# Designing a minibinder for a bacterial MxaD family protein

A loop phenylalanine is the landmark of this site on the target, a bacterial MxaD family protein. It sits with leucine and isoleucine side chains in a hydrophobic patch, bordered by acidic residues from a helix and nearby loops. Every structure and binding outcome here is computed, and none has been measured.

Target sequence: MANVFVTSIIRAPIDRVWEAIRGFNALPDWHPFVEASHIEEGLPSATIGCVRNFQLKETGDTIREQLLALSDTEHSCTYSILAAPIPVSNYVATFRLIPITTTNETLGQWQASFNVRDDERADTTQLVTDIFEEGFASLSKLLNP

The starting binder, 63 residues long: MSERVEEAKREARELAERADGMSRDEKREALAPYFALYLRAAFKGYLEAAREVRRLMKEVKRR

Modelled complex:
Amino acid sequence: MANVFVTSIIRAPIDRVWEAIRGFNALPDWHPFVEASHIEEGLPSATIGCVRNFQLKETGDTIREQLLALSDTEHSCTYSILAAPIPVSNYVATFRLIPITTTNETLGQWQASFNVRDDERADTTQLVTDIFEEGFASLSKLLNP
Amino acid sequence: MSERVEEAKREARELAERADGMSRDEKREALAPYFALYLRAAFKGYLEAAREVRRLMKEVKRR
């Protein structure tokens, strides 16, 4: 069992941040390493149980992730990995936003839990951490060019 | 992979020498090809290469 927990301050109001990320098919618009994405079976992207199928830039690797929960009230999204080129199983992640009311900014929280072989745990944990950090960095740049 | 990583290490050392004058956004943009290489190495199981590329990227960001 491994856990990743990354937080970041995003210098934008929470409604702007949520608008940018809430669409399950919106990854290519804000995540720096996603080339293209579609929702399998043509389902609406807010459909619980829908699967985003996306390709990474540079490598063309395909990743499939399933939407498990979406809450506009809590500004949160929970998803699992169905297929990816990383050595994890039982991967569940949650992206959550919290308003920083004194500055009208946003605290982003991204966490994941997964199973991984002992000899791959440290490297895999670091990889997921780095991906979350780069996602936050790109999102911040998108909203504060 | 091995040759591309060695080339990237030389390029990253040169970038690190000039990083003091770069903004955070300029550094991120300059480092984007190396993060792609890091992901590729890690996804293919070249863990030592992935660690080395990651180390160089952190050095540039720290400057």

The binder's second helix covers the patch, with Phe35 and Leu39 against that landmark, target Phe33. Its third helix offers Arg51, Arg54 and Lys61 to target Asp123, Asp130 and Glu134. Each design adds mutations to the baseline, the best binder so far, and is compared with it. Mutated residues are always the binder's, and the partners they touch are the target's.

## The hydrophobic patch

The first design combines Ala36 to Gly, Tyr38 to Gly and Leu39 to Glu, which is predicted to harm binding. No reliable pose emerges. In the baseline, Ala36 touches target Glu58, Tyr38 lies on Leu127 and hydrogen-bonds to Asp130, and Leu39 meets Phe33 and Ile131. Glycines remove side chains and loosen a helix, while glutamate brings charge to a greasy surface, so any of these could be responsible.

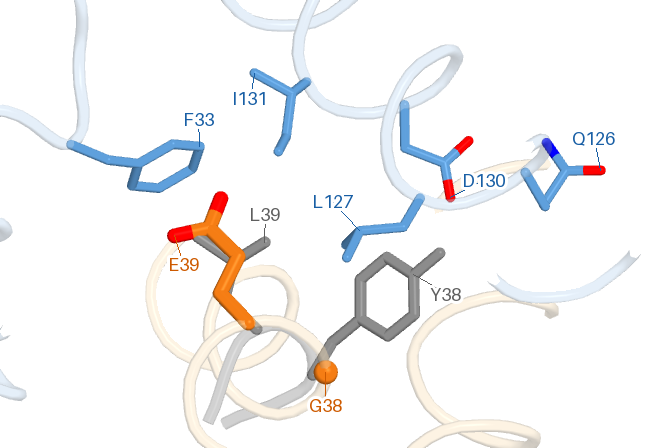
Leu39 to Glu and Tyr38 to Gly are overlaid on the baseline pose, with old side chains gray, new ones orange, and target residues, including Phe33, Leu127, Asp130 and Ile131, blue. Only one of the repeated predictions is pictured each time, with dashes for its possible hydrogen bonds; a bond that most other predictions lack is treated as absent in the text.

Compared with the baseline, a binder carrying Tyr38 to Asn, Phe43 to Tyr and Arg54 to Ser shows a predicted loss of affinity. Its placement is uncertain. Binder Phe43 ordinarily nestles among target Leu56, Pro85, Ile86 and Leu127, where a hydroxyl may be unwelcome. Asn38 and Ser54 are probably too short to replace their predecessors' bonds to Asp130.

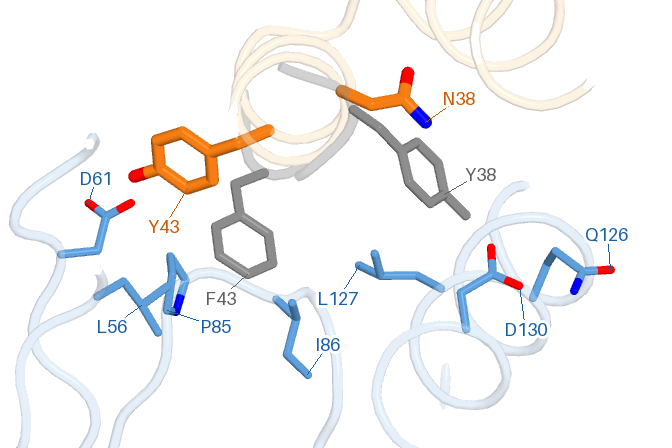
Phe43 to Tyr and Tyr38 to Asn are overlaid on the baseline pose near target Leu56, Pro85, Ile86, Leu127 and Asp130.

With Phe43 to Asn alone, the affinity prediction goes down. The binder no longer docks convincingly, which suggests that a small polar amide cannot stand in for the ring in the pocket around target Pro85 and Ile86.

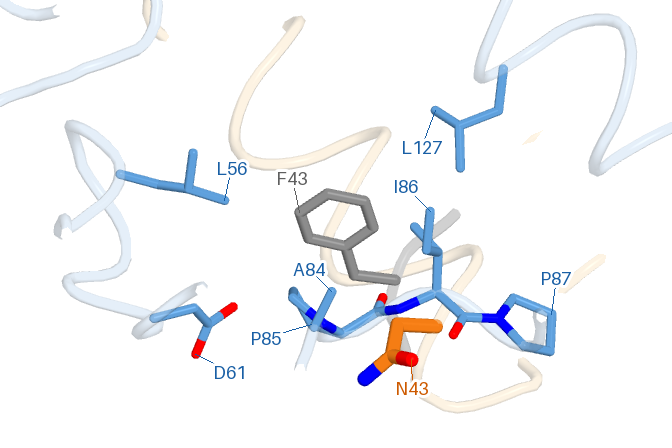
Phe43 to Asn is shown with target Leu56, Pro85, Ile86 and Leu127.

Together, Asp25 to Glu, Tyr38 to Lys and Phe43 to Tyr appear to impair predicted binding. Again there is no dependable pose. The first mutation lengthens an acid resting on target Lys141, the second takes a ring off Leu127, and the third adds a hydroxyl in the pocket. Tyr43 has only appeared alongside other mutations, so its own cost is unknown.

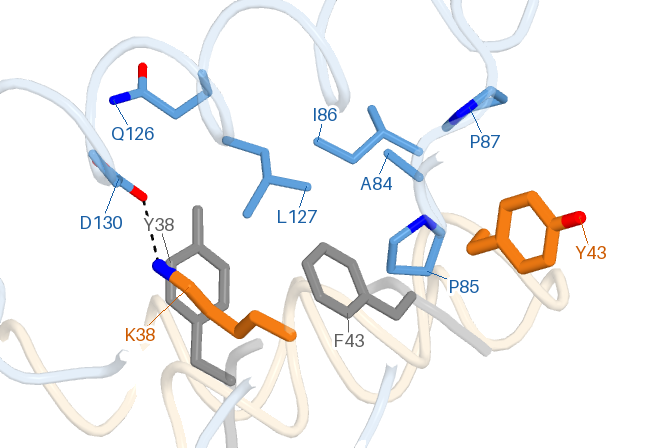
Phe43 to Tyr and Tyr38 to Lys are shown with target Pro85, Ile86, Leu127 and Asp130.

## Around target Asp123

Following Arg51 to Thr, the target is expected to be bound less well than by the baseline. The model cannot place this binder with confidence. Arg51 forms a salt bridge with target Asp123, and threonine has neither the reach nor the charge to do so, so that ion pair probably helps anchor the third helix.

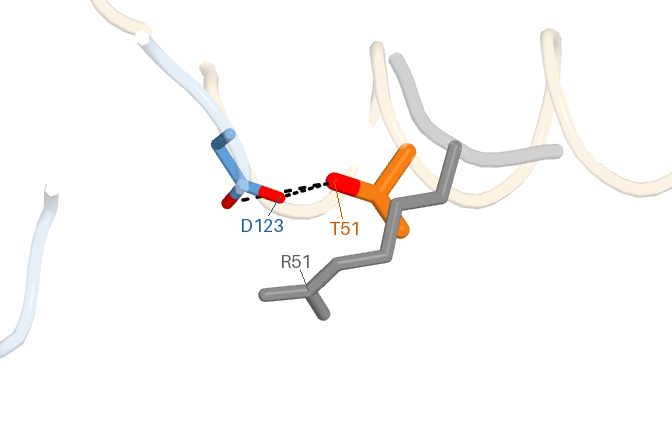
Arg51 to Thr is shown with target Asp123.

For the Leu47 to Phe variant, predicted affinity rises sharply. Leucine touches only target Asp123, whereas the ring also reaches Glu120. Binder Arg51 now packs against Asp123 as well as pairing with it, although Asp25 slips off target Lys141. The broader side chain probably fills spare room along the carbon atoms of these acids. This design becomes the baseline.

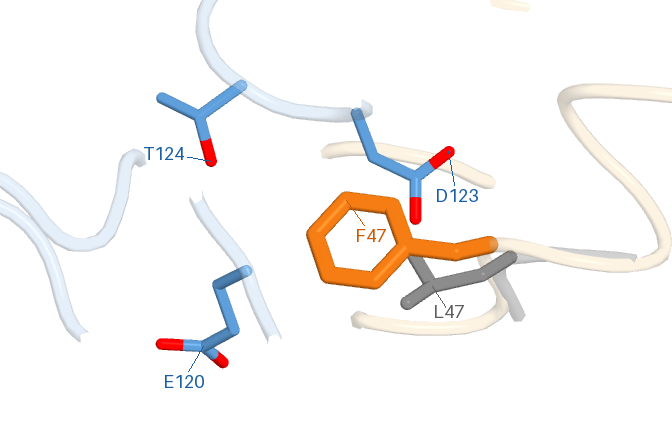
Leu47 to Phe is shown with target Glu120, Asp123 and Thr124.

## Along target Asp130 and Glu134

For predicted binding, Phe35 to Arg is very harmful. The phenylalanine spans target Phe33, Asp130 and Glu134, but arginine keeps only Phe33 and forms no salt bridge with either acid. Binder Leu39 leaves Ile131 and gains Glu58, and Arg40 trades Thr59 for the Glu58 backbone. Despite the nearby negative charge, this position seems to need a flat hydrophobic face.

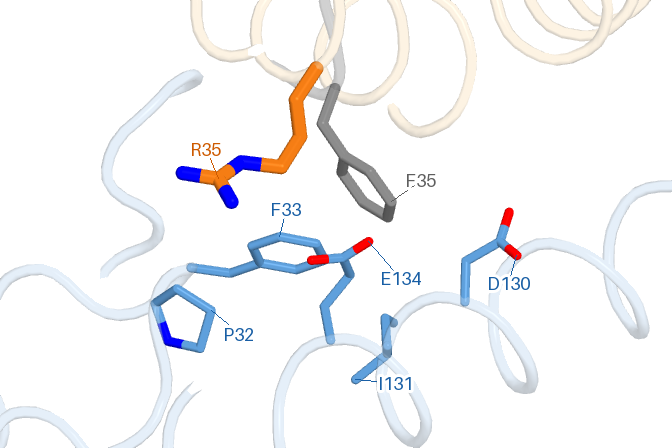
Phe35 to Arg is shown with target Phe33, Asp130, Ile131 and Glu134.

Against the baseline, the binder with Arg54 to Lys shows a large computed loss of affinity. Lysine still lies against target Gln126 and Asp130 and keeps the salt bridge, so the local contacts do not explain the drop. Elsewhere, binder Arg40 loses Thr59 and Arg51 loses its packing on Asp123. Arginine's broad guanidinium group may hold the geometry in a way that an amine cannot.

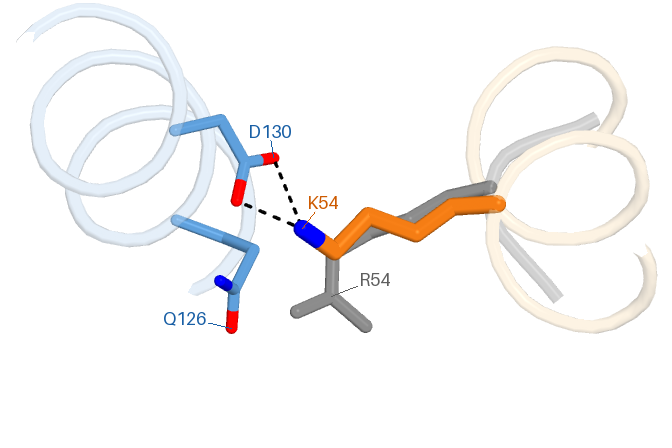
Arg54 to Lys is shown with target Gln126 and Asp130.

With Phe35 to Arg, Tyr38 to Arg and Arg51 to Tyr, the affinity prediction is sharply down. No credible pose remains. Two rings leave the region of target Phe33 and Leu127, and Asp123 loses its charged partner. Arg35 is already costly alone, and the accompanying mutations do not rescue it.

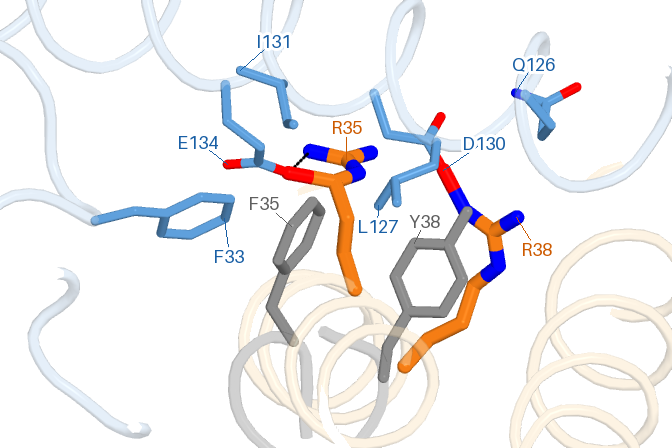
Phe35 to Arg and Tyr38 to Arg are shown with target Phe33, Leu127, Asp130 and Glu134.

Arg54 to Phe, Arg55 to Ala and Lys61 to Leu together appear to impair modelled binding severely. The complex has no well-defined arrangement. Binder Arg55 has no steady partner, but Arg54 and Lys61 pair with target Asp130 and Glu134. Hydrophobic replacements plausibly leave those acids uncompensated.

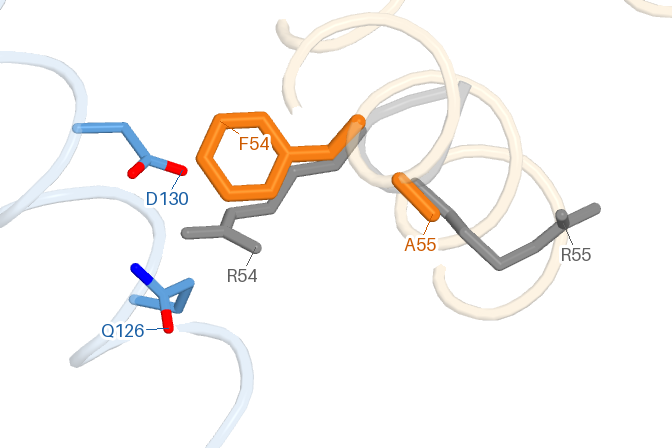
Arg54 to Phe and Arg55 to Ala are overlaid on the baseline pose beside target Gln126 and Asp130.

## Target Phe33 and the neighboring loops

Following Arg28 to Lys and Leu39 to Asp, the target is expected to be bound far less well. The model finds no trustworthy pose. Arg28 rests on target Ala137, and its replacement keeps the charge. Asp39 is the likelier problem, since it would bury a carboxylate against Phe33 and Ile131, but it is not tested alone.

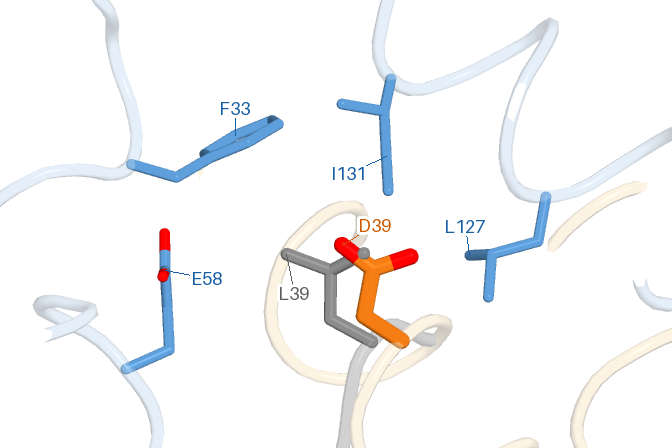
Leu39 to Asp is overlaid on the baseline pose near target Phe33, Glu58, Leu127 and Ile131.

For the variant with Ser23 to Thr, Phe43 to Ile and Arg55 to Ala, predicted affinity falls. Binder positions 23 and 55 make no lasting contact before or after. Ile43 keeps target Pro85 but gives up Leu56, Ile86 and Leu127, and binder Arg28 leaves Ala137. Taken with the asparagine result, this suggests that the pocket needs size as well as hydrophobicity.

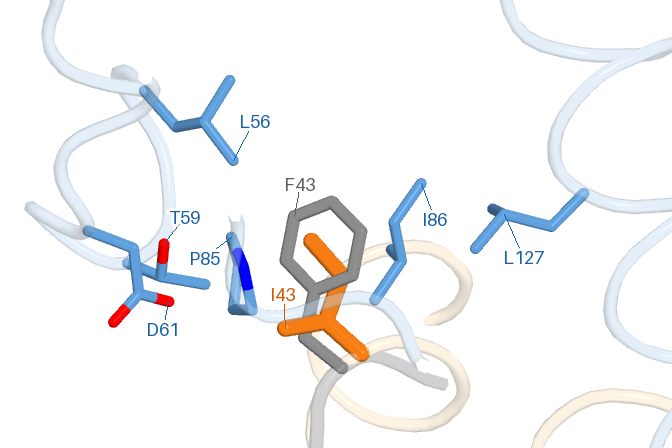
Phe43 to Ile is shown with target Leu56, Pro85, Ile86 and Leu127.

Pairing Ala36 to Leu with Leu39 to Ile is predicted to benefit binding. Where alanine meets only target Glu58, Leu36 also reaches Phe33 and Lys57, while Ile39 stays on Phe33 and Ile131. Binder Phe35 gains Ile131, Arg28 gains Glu134, and Asp25 returns to Lys141. Fuller packing around Phe33 is a reasonable explanation, though the two mutations cannot be credited separately. Both enter the baseline.

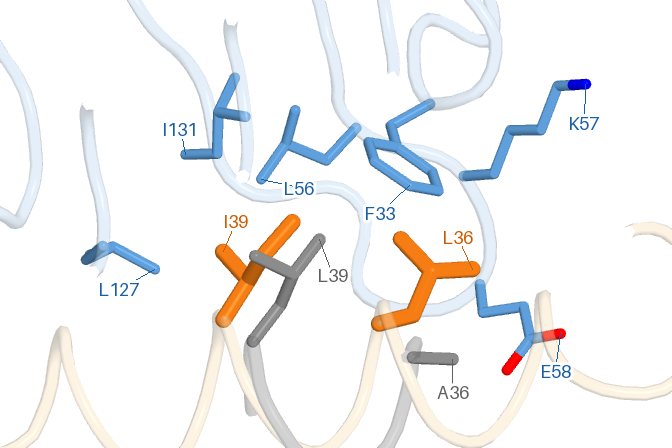
Leu39 to Ile and Ala36 to Leu are shown with target Phe33, Lys57, Glu58 and Ile131.

Relative to this baseline, the binder carrying Leu36 to Met and Lys61 to Arg shows essentially no change in predicted affinity. Methionine keeps target Phe33 and Glu58 but misses Lys57, and arginine preserves the salt bridge to Glu134. Both positions seem to tolerate similar chemistry, and the baseline stays as it is.

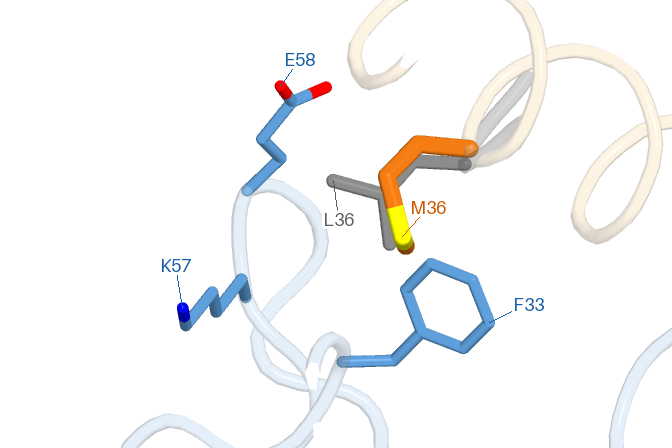
Leu36 to Met is shown with target Phe33, Lys57 and Glu58.

With Leu36 to Pro and Arg51 to Leu, the affinity prediction drops steeply. The binder has no secure placement. Proline may distort the helix where Leu36 meets target Phe33, Lys57 and Glu58. Leu51, like the earlier threonine, offers Asp123 no positive charge.

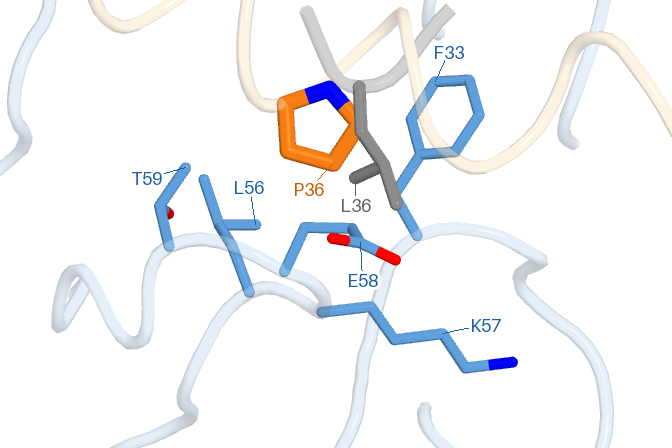
Leu36 to Pro is shown with target Phe33, Lys57 and Glu58.

Binder Pro33 to Arg with Phe35 to Glu appears to weaken predicted binding greatly. The proline only grazes target Glu58, and its replacement finds no steady partner. Glu35 abandons Phe33, Asp130 and Ile131 for target Pro32 and sits close to Glu134, which should repel it. The pose shifts: binder Tyr38 moves onto Phe33 and Arg40 pairs with Glu58, while Asp25 loses Lys141. These new contacts evidently do not compensate.

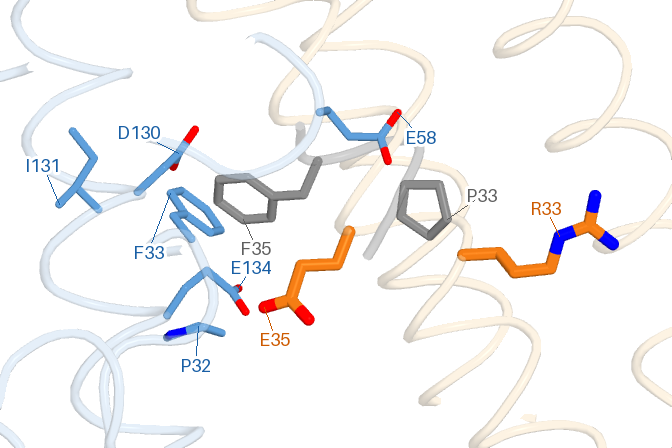
Phe35 to Glu and Pro33 to Arg are shown with target Pro32, Phe33, Glu58 and Glu134.

## Around target Gln126 and Leu127

Following Arg40 to Ser and Arg54 to Lys, the target is expected to be bound much more weakly. Ser40 scarcely reaches target Thr59, on which the arginine rests. Lys54 keeps the salt bridge to Asp130 but no longer packs against it or Gln126, and binder Phe35 loses Ile131. Lys54 is costly by itself, so the serine's share is unclear.

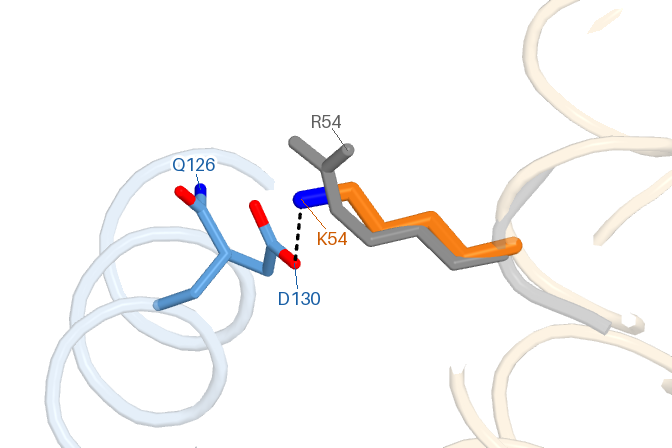
Arg54 to Lys is shown with target Gln126 and Asp130.

For the variant with Ala41 to Leu, Ala42 to Val and Met57 to Ile, predicted affinity rises. Val42 meets target Leu127, as the alanine does, while positions 41 and 57 make no steady target contact. Some packing is even lost, including binder Arg40 on Thr59 and Arg54 on Asp130, so the contacts do not explain the gain. A snugger fit on Leu127 or a firmer binder core is possible. All three mutations are kept.

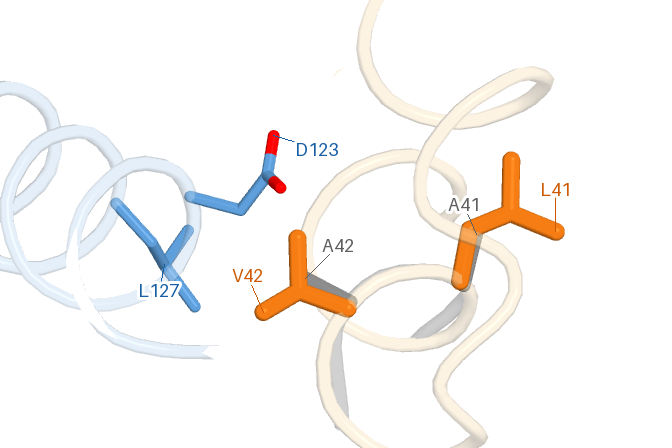
Ala42 to Val and Ala41 to Leu are shown with target Asp123 and Leu127.

## The whole interface

That design is the best overall, with a confidently modelled interface and far better predicted binding than the start. It carries Leu36, Ile39, Leu41, Val42, Phe47 and Ile57.

Final binder sequence: MSERVEEAKREARELAERADGMSRDEKREALAPYFLLYIRLVFKGYFEAAREVRRLIKEVKRR

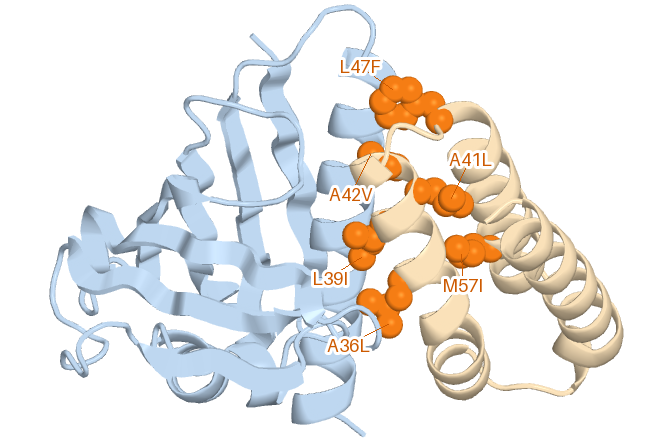
The final complex is shown with the target pale blue, the binder pale orange, and side chains that differ from the start as orange spheres.

The predictions favor a hydrophobic second helix. Binder Phe35, Leu36 and Ile39 surround target Phe33, Tyr38 and Val42 cover Leu127, and Phe43 fills the pocket by Pro85 and Ile86. Tyr38 also hydrogen-bonds to Asp130, and methionine seems acceptable at 36. On the third helix, they favor an aromatic ring at 47 against target Glu120 and Asp123, then arginine at 51 for Asp123, arginine specifically at 54 for Asp130, and lysine or arginine at 61 for Glu134.

They disfavor charge at binder position 35, a smaller side chain at 43, and removing the positive charges that face the target's acidic helix. On the weaker evidence of combined mutations, they also argue against acids at 39, replacing Tyr38, and putting glycine or proline in the middle of the second helix.